# Reading a minibinder's interface with a bacterial isomerase

The starting design is a 77-residue minibinder that rests its third and fourth helices against a short stretch of helix and loop on its target, 5-carboxymethyl-2-hydroxymuconate isomerase from Rhodobacterales. All structures and effects on binding here are inferred by computation, and none is measured.

Target sequence: MPHVVIDFSDGLETAHDMTRLCSDVFEALILDAEISAPALKVRARPQPFFRIGTEPATFAHATLYLLEGRDDDTKARLSDIVLRAMDGVMPTVGSLSVDVRDMNRAAYAKRLKG

Starting binder sequence: STPEEDEAMIDRMGDGFLDALLRYSAEHPDNPHHRGMAALALIAKADGESARAYKSNILYYLQRYVPPETVEELLGQ

Predicted complex (target, then binder):
């Protein structure tokens, strides 16, 4: 059920391998006992229109979606794992950030095909 | 695989299996999936309280990146 969505400034994909970014985030997260590999999904998408306050004007922002119920220490640990994995792939990006958001347990639905 | 089959596989992942997996991964150092499996095997040996979670993630790698005959060889250790 965990999802990671990485929004990045358009153009980063010419300097960095976005498939490797997704793989490295995935592999870093599954080393934590809270993360089940069959349930984890990671994706990255470009943002064609943006403004940020720093130079160079490049960013990547990941949102980690988790089912509700984890405490803040667990969330902080998981966000740090994602941030470090992103930094390892993209050390020259001007701004890297990670946020953690709860998904509603009563409303979340999924189906896995076998 | 079914949840029951997965649990049966995880039950077979004793210390002998984890040691065999570490050796197998070391023989293929250029494969990034094998590095992930090795890291999980080391953590599973070190942290018995969470070992089943790490073994479940090892199973994910085995099912996708290791030939079935190799899996059976490793489980036979």

From binder helix 3, A39, L40 and I43 gather around target L31, with L40 also reaching target I30. From helix 4, A53 and Y54 meet target A33, Y60 lies against target F26, A37 and P38, and Y61 touches target I30. Binder N57 hydrogen-bonds to the target backbone at I30, I35 and A37.

## Y61L

What happens when leucine replaces the tyrosine at binder position 61? Predicted binding is improved. Both side chains reach from helix 4 to target I30, so the contacts alone do not explain the gain, though leucine may fit that aliphatic neighbour more comfortably. This mutant becomes the running best.

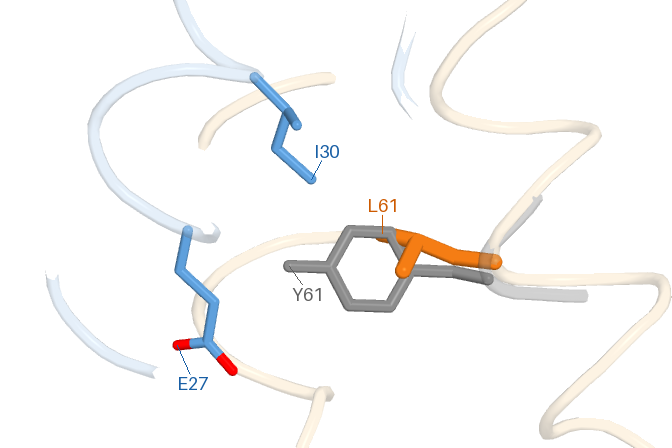
Y61L beside target E27 and I30, with the old side chain in gray, the new one in orange and target residues in blue. In every panel, a dashed line is a polar contact in that particular model; the text goes by what most predictions agree on, which may be fewer bonds.

## Y60I

How does the neighbouring tyrosine respond to becoming isoleucine? The mutant scores far below the running best. Y60 spans target F26, A37 and P38, whereas with isoleucine the binder cannot be placed reliably. A shorter, branched side chain probably cannot cover the same surface.

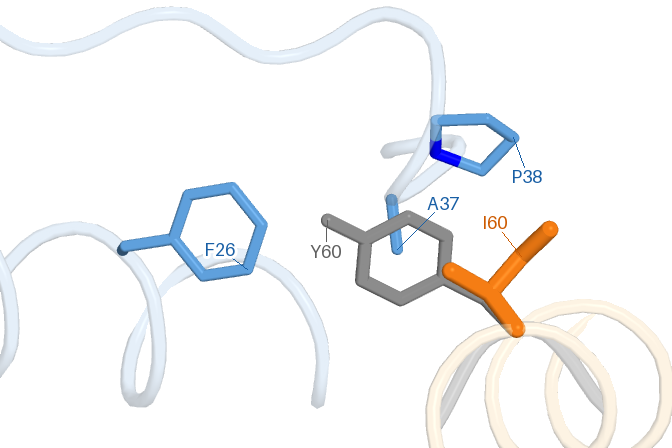
Y60I laid onto the earlier design's pose, with target F26, A37 and P38.

## L40Y

What about tyrosine for L40, on binder helix 3? This is expected to reduce affinity greatly. Leucine rests against target L31, and the mutant has no dependable bound arrangement. The rigid ring and its hydroxyl may be a poor match for this leucine-to-leucine contact.

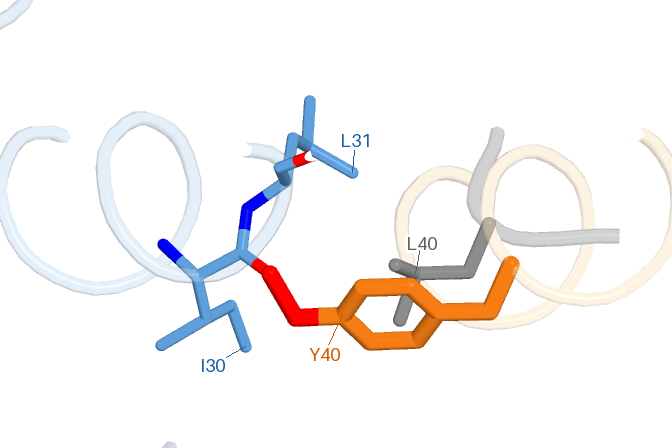
L40Y with target I30 and L31.

## Y60T

Where does threonine at binder position 60 leave the design? Predicted binding is sharply reduced. No clear docking emerges, plausibly because a small, polar side chain offers target F26, A37 and P38 little of the surface that the ring supplies.

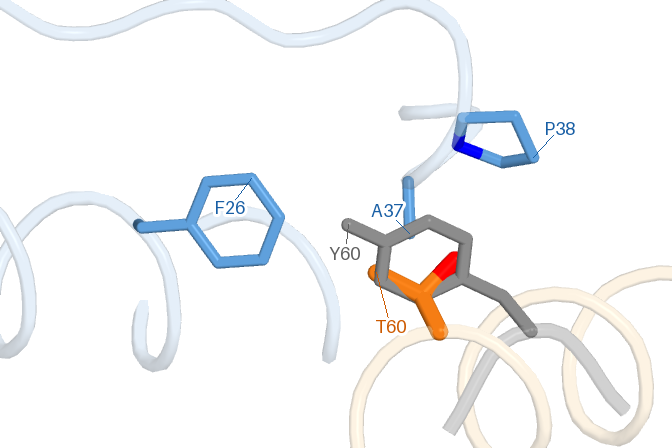
Y60T beside target F26, A37 and P38.

## A53L

What follows if A53, on binder helix 4, grows into leucine? The mutant is a far poorer predicted binder. Alanine meets A33 in the target's loop, and with leucine the binder's placement becomes uncertain. Two alanines can approach very closely, so there may be no room for more atoms.

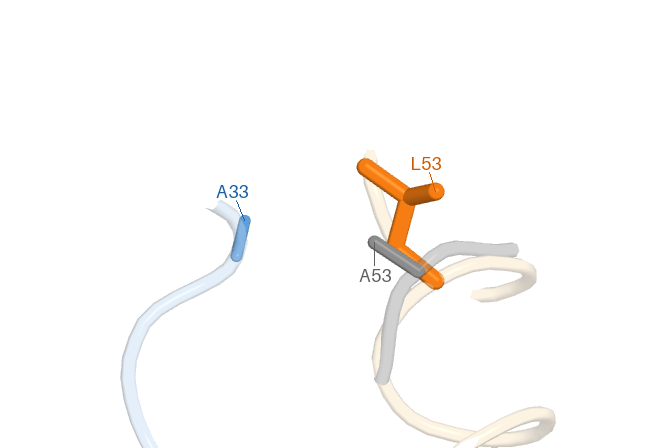
A53L next to target A33.

## L61F

How does phenylalanine compare with leucine at binder position 61? It scores below the running best. Leucine touches target I30, while the ring also reaches E27 and L31. Binder Y60 gains contact and a hydrogen bond with target E27, and binder N57 shifts its packing from target A37 to I30.

Meanwhile, binder A39 loses target L31 and binder A53 loses target A33. The ring seems to win its contacts at the expense of the fit elsewhere, and L61 stays.

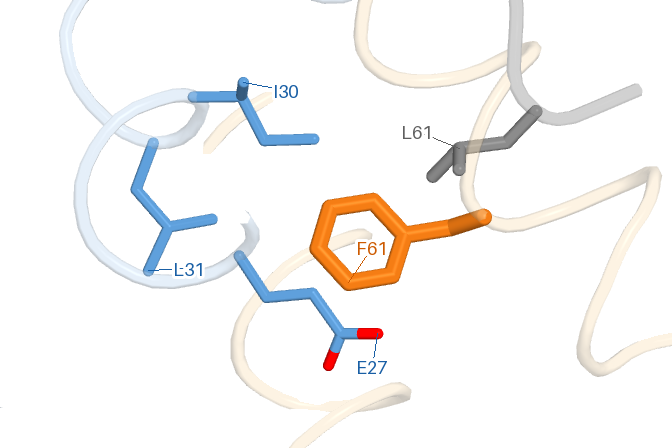
L61F among target E27, I30 and L31.

## Y60V

What does valine do in place of binder Y60? It is expected to reduce affinity severely, and the complex is left ill defined. Like isoleucine and threonine, valine branches close to the backbone and has no ring, which suggests that hydrophobicity alone does not satisfy target F26, A37 and P38.

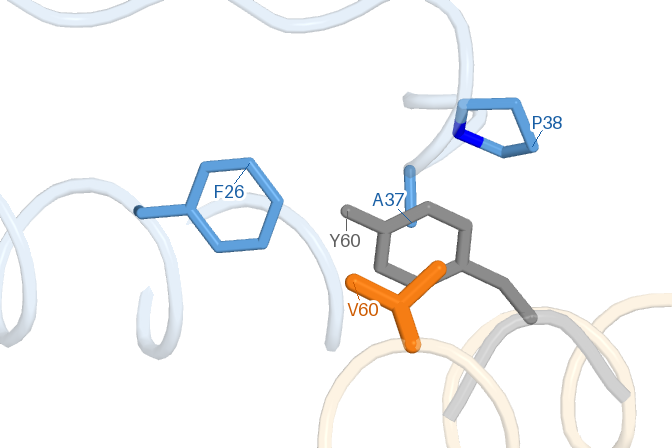
Y60V with target F26, A37 and P38.

## L40W

How does tryptophan fare at binder position 40? The mutant scores far below the running best. No trustworthy pose shows what replaces leucine's contact with target L31, but so large a ring could well hold helix 3 away from the target.

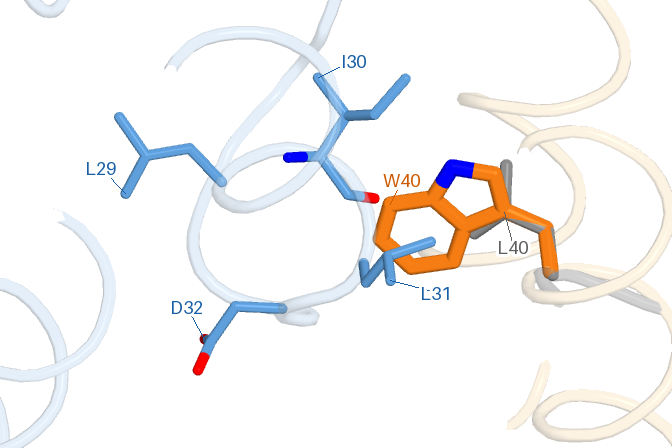
L40W laid onto the earlier design's pose, near target L29, I30, L31 and D32.

## I43R

What comes of exchanging I43, on binder helix 3, for arginine? Predicted binding is greatly improved. Isoleucine only grazes target L31, whereas arginine lies against it and hydrogen-bonds to its backbone. Binder H33 also trades a hydrogen bond to target E27 for a simple contact.

Arginine likely suits the end of this target helix because its long stem can cover L31 while its tip donates to an exposed carbonyl. I43R joins Y61L in the running best.

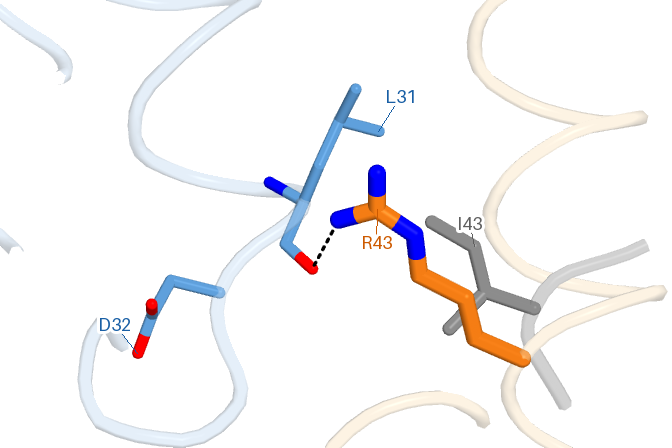
I43R beside target L31 and D32.

## L40R

And what does arginine do one turn earlier, at binder position 40? It makes a much poorer predicted binder. Leucine's contact with target L31 gives way to an unsettled complex, perhaps because this spot accommodates neither the extra length nor the charge.

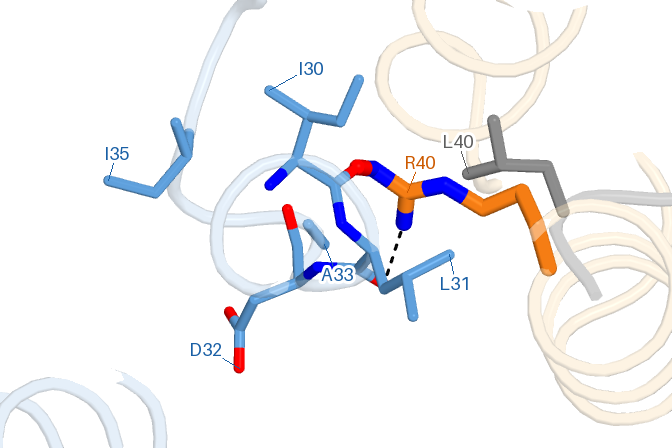
L40R with target I30, L31, D32, A33 and I35.

## R43L

Which way does the design move when binder R43 becomes leucine? Predicted binding is reduced. Leucine still touches target L31 but cannot hydrogen-bond to its backbone, and the restored bond between binder H33 and target E27 evidently does not compensate. This supports a role for arginine's polar tip, and R43 is kept.

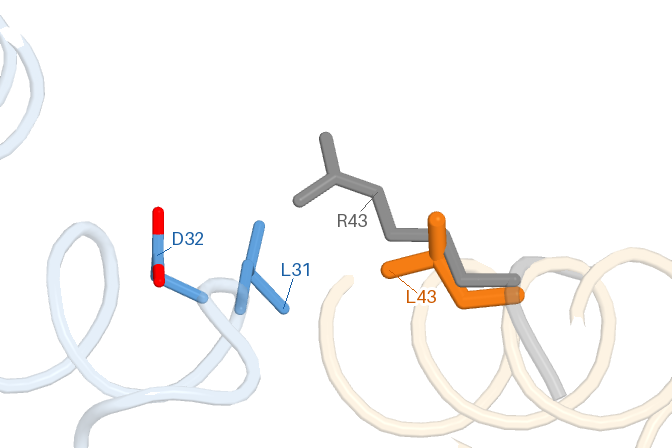
R43L near target L31 and D32.

## N57F

What is the effect of phenylalanine in place of N57, on binder helix 4? The mutant scores far below the running best. Asparagine bonds to the backbone of target I30, I35 and A37, and the mutant finds no convincing pose. A bulky ring without an amide would presumably crowd those backbone groups and leave them unpartnered.

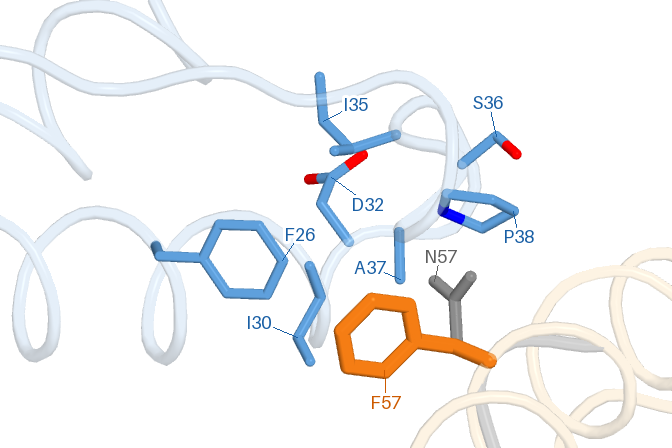
N57F laid onto the earlier design's pose, with target residues including I30, I35 and A37.

## L40N

How does binder position 40 respond to asparagine? Predicted binding is greatly reduced, and the bound position is uncertain. Asparagine is near leucine in size but polar, so bulk is unlikely to be the only issue here; target L31 appears to need a nonpolar partner.

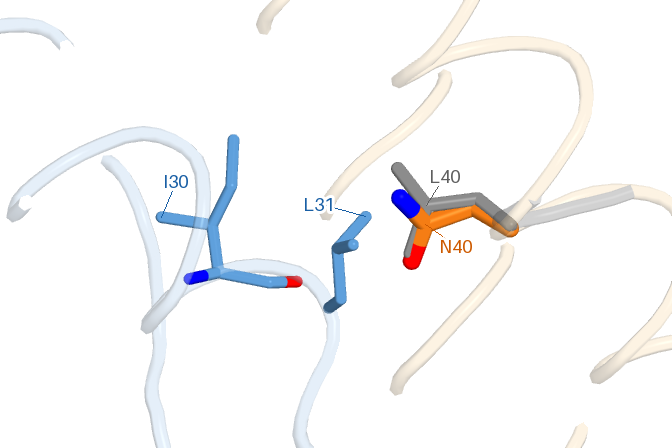
L40N laid onto the earlier design's pose, beside target I30 and L31.

## Y54L

What if Y54, on binder helix 4, becomes leucine? The mutant is a poorer predicted binder. Either side chain touches target A33, and binder H33 even gains a hydrogen bond to target E27, so the contacts do not account for the decline.

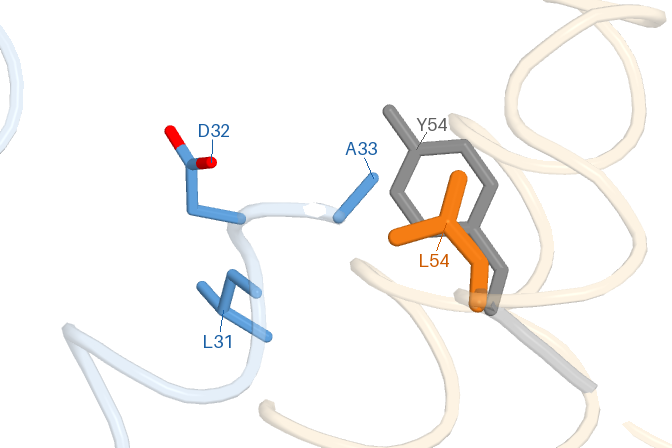
Y54L with target L31, D32 and A33.

## N57Q

What does lengthening binder N57 to glutamine bring? The substitution is expected to reduce affinity steeply. The amide survives, yet no reliable complex does. The bonds to the backbone of target I30, I35 and A37 probably depend on asparagine's exact reach.

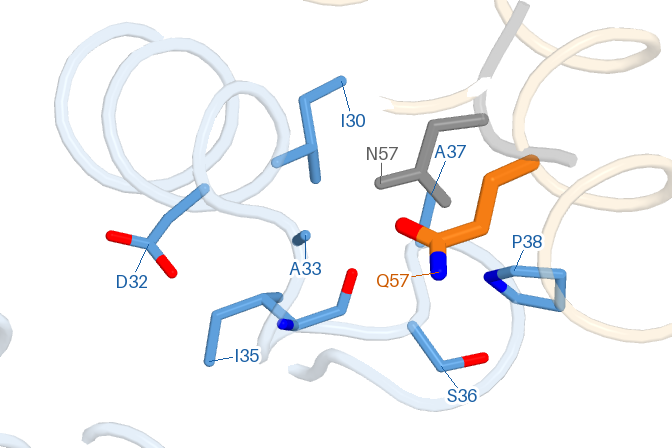
N57Q among target residues including I30, I35 and A37.

## L61N

Where does asparagine at binder position 61 rank? It scores far below the running best. The new side chain hydrogen-bonds to target E27 but gives up leucine's contact with target I30. A polar bond that must compete with water is likely a poor exchange for hydrophobic cover.

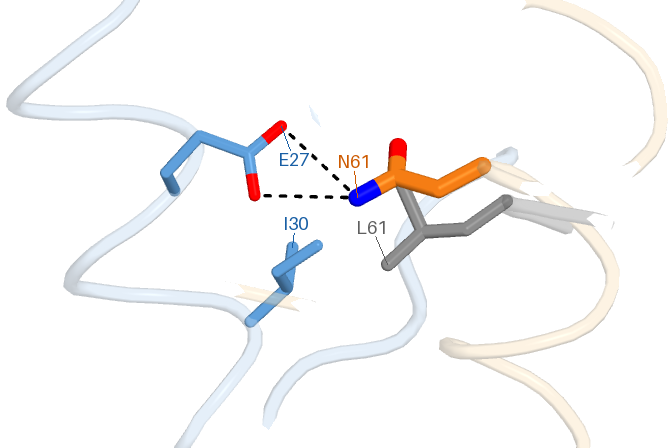
L61N beside target E27 and I30.

## Y54W

What does tryptophan make of binder position 54? It gives a far poorer predicted binder. Tyrosine sits against target A33, while the mutant cannot be docked with any certainty. With leucine also falling short, the site may prefer the size and shape of a single ring.

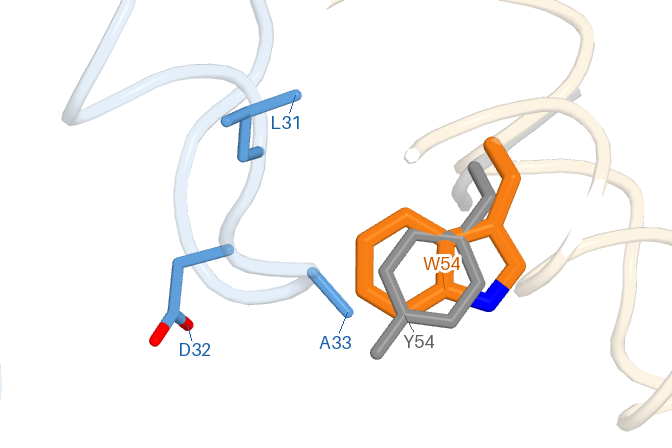
Y54W near target L31, D32 and A33.

## G36T

What happens when G36, on binder helix 3, becomes threonine? The substitution is expected to enhance affinity. Glycine only brushes target L31, while threonine meets target E27 and I30 and hydrogen-bonds to E27. Its hydroxyl and methyl groups plausibly suit this border between charged and nonpolar surface.

Binder H33 also turns its contact with target E27 back into a hydrogen bond, though that bond appears in poorer mutants too. G36T is carried forward.

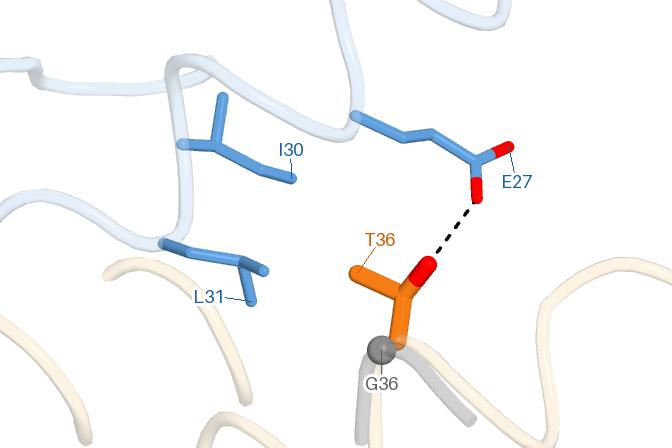
G36T with target E27, I30 and L31.

## The resulting design and what the target asks of it

The best design overall carries G36T, I43R and Y61L. It is a far better predicted binder than the start, and its interface is modelled with confidence.

Final binder sequence: STPEEDEAMIDRMGDGFLDALLRYSAEHPDNPHHRTMAALALRAKADGESARAYKSNILYLLQRYVPPETVEELLGQ

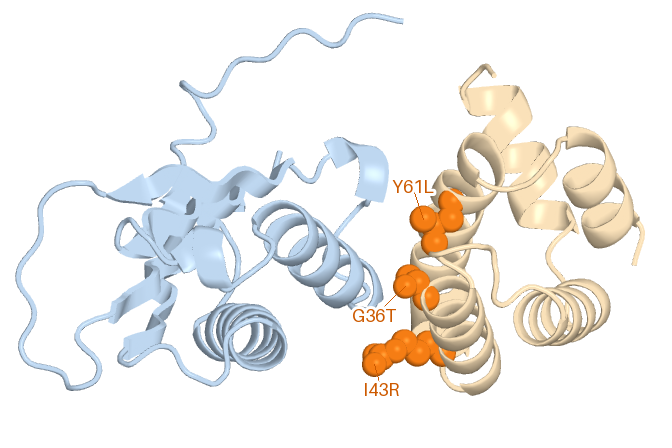
The whole final complex, with the target in pale blue, the binder in pale orange and the side chains from G36T, I43R and Y61L as orange spheres.

The predictions favor a binder that fits closely around target I30 and L31 and hydrogen-bonds to the nearby backbone. On binder helix 4, that means asparagine at 57 for the backbone bonds, tyrosine at 60 across target F26, A37 and P38, leucine at 61 against target I30, and alanine at 53 with tyrosine at 54 beside target A33. On helix 3, it means a medium-sized, nonpolar leucine at 40, flanked by side chains that combine packing with a hydrogen bond: threonine at 36 for target E27, and arginine at 43 for the backbone of target L31.

They disfavor aromatic, charged or polar replacements at binder position 40, added bulk at 53, leucine or tryptophan at 54, longer side chains at 57 and short, branched ones at 60. At 61 they favor leucine over both rings tried and over asparagine, even where those alternatives make new contacts.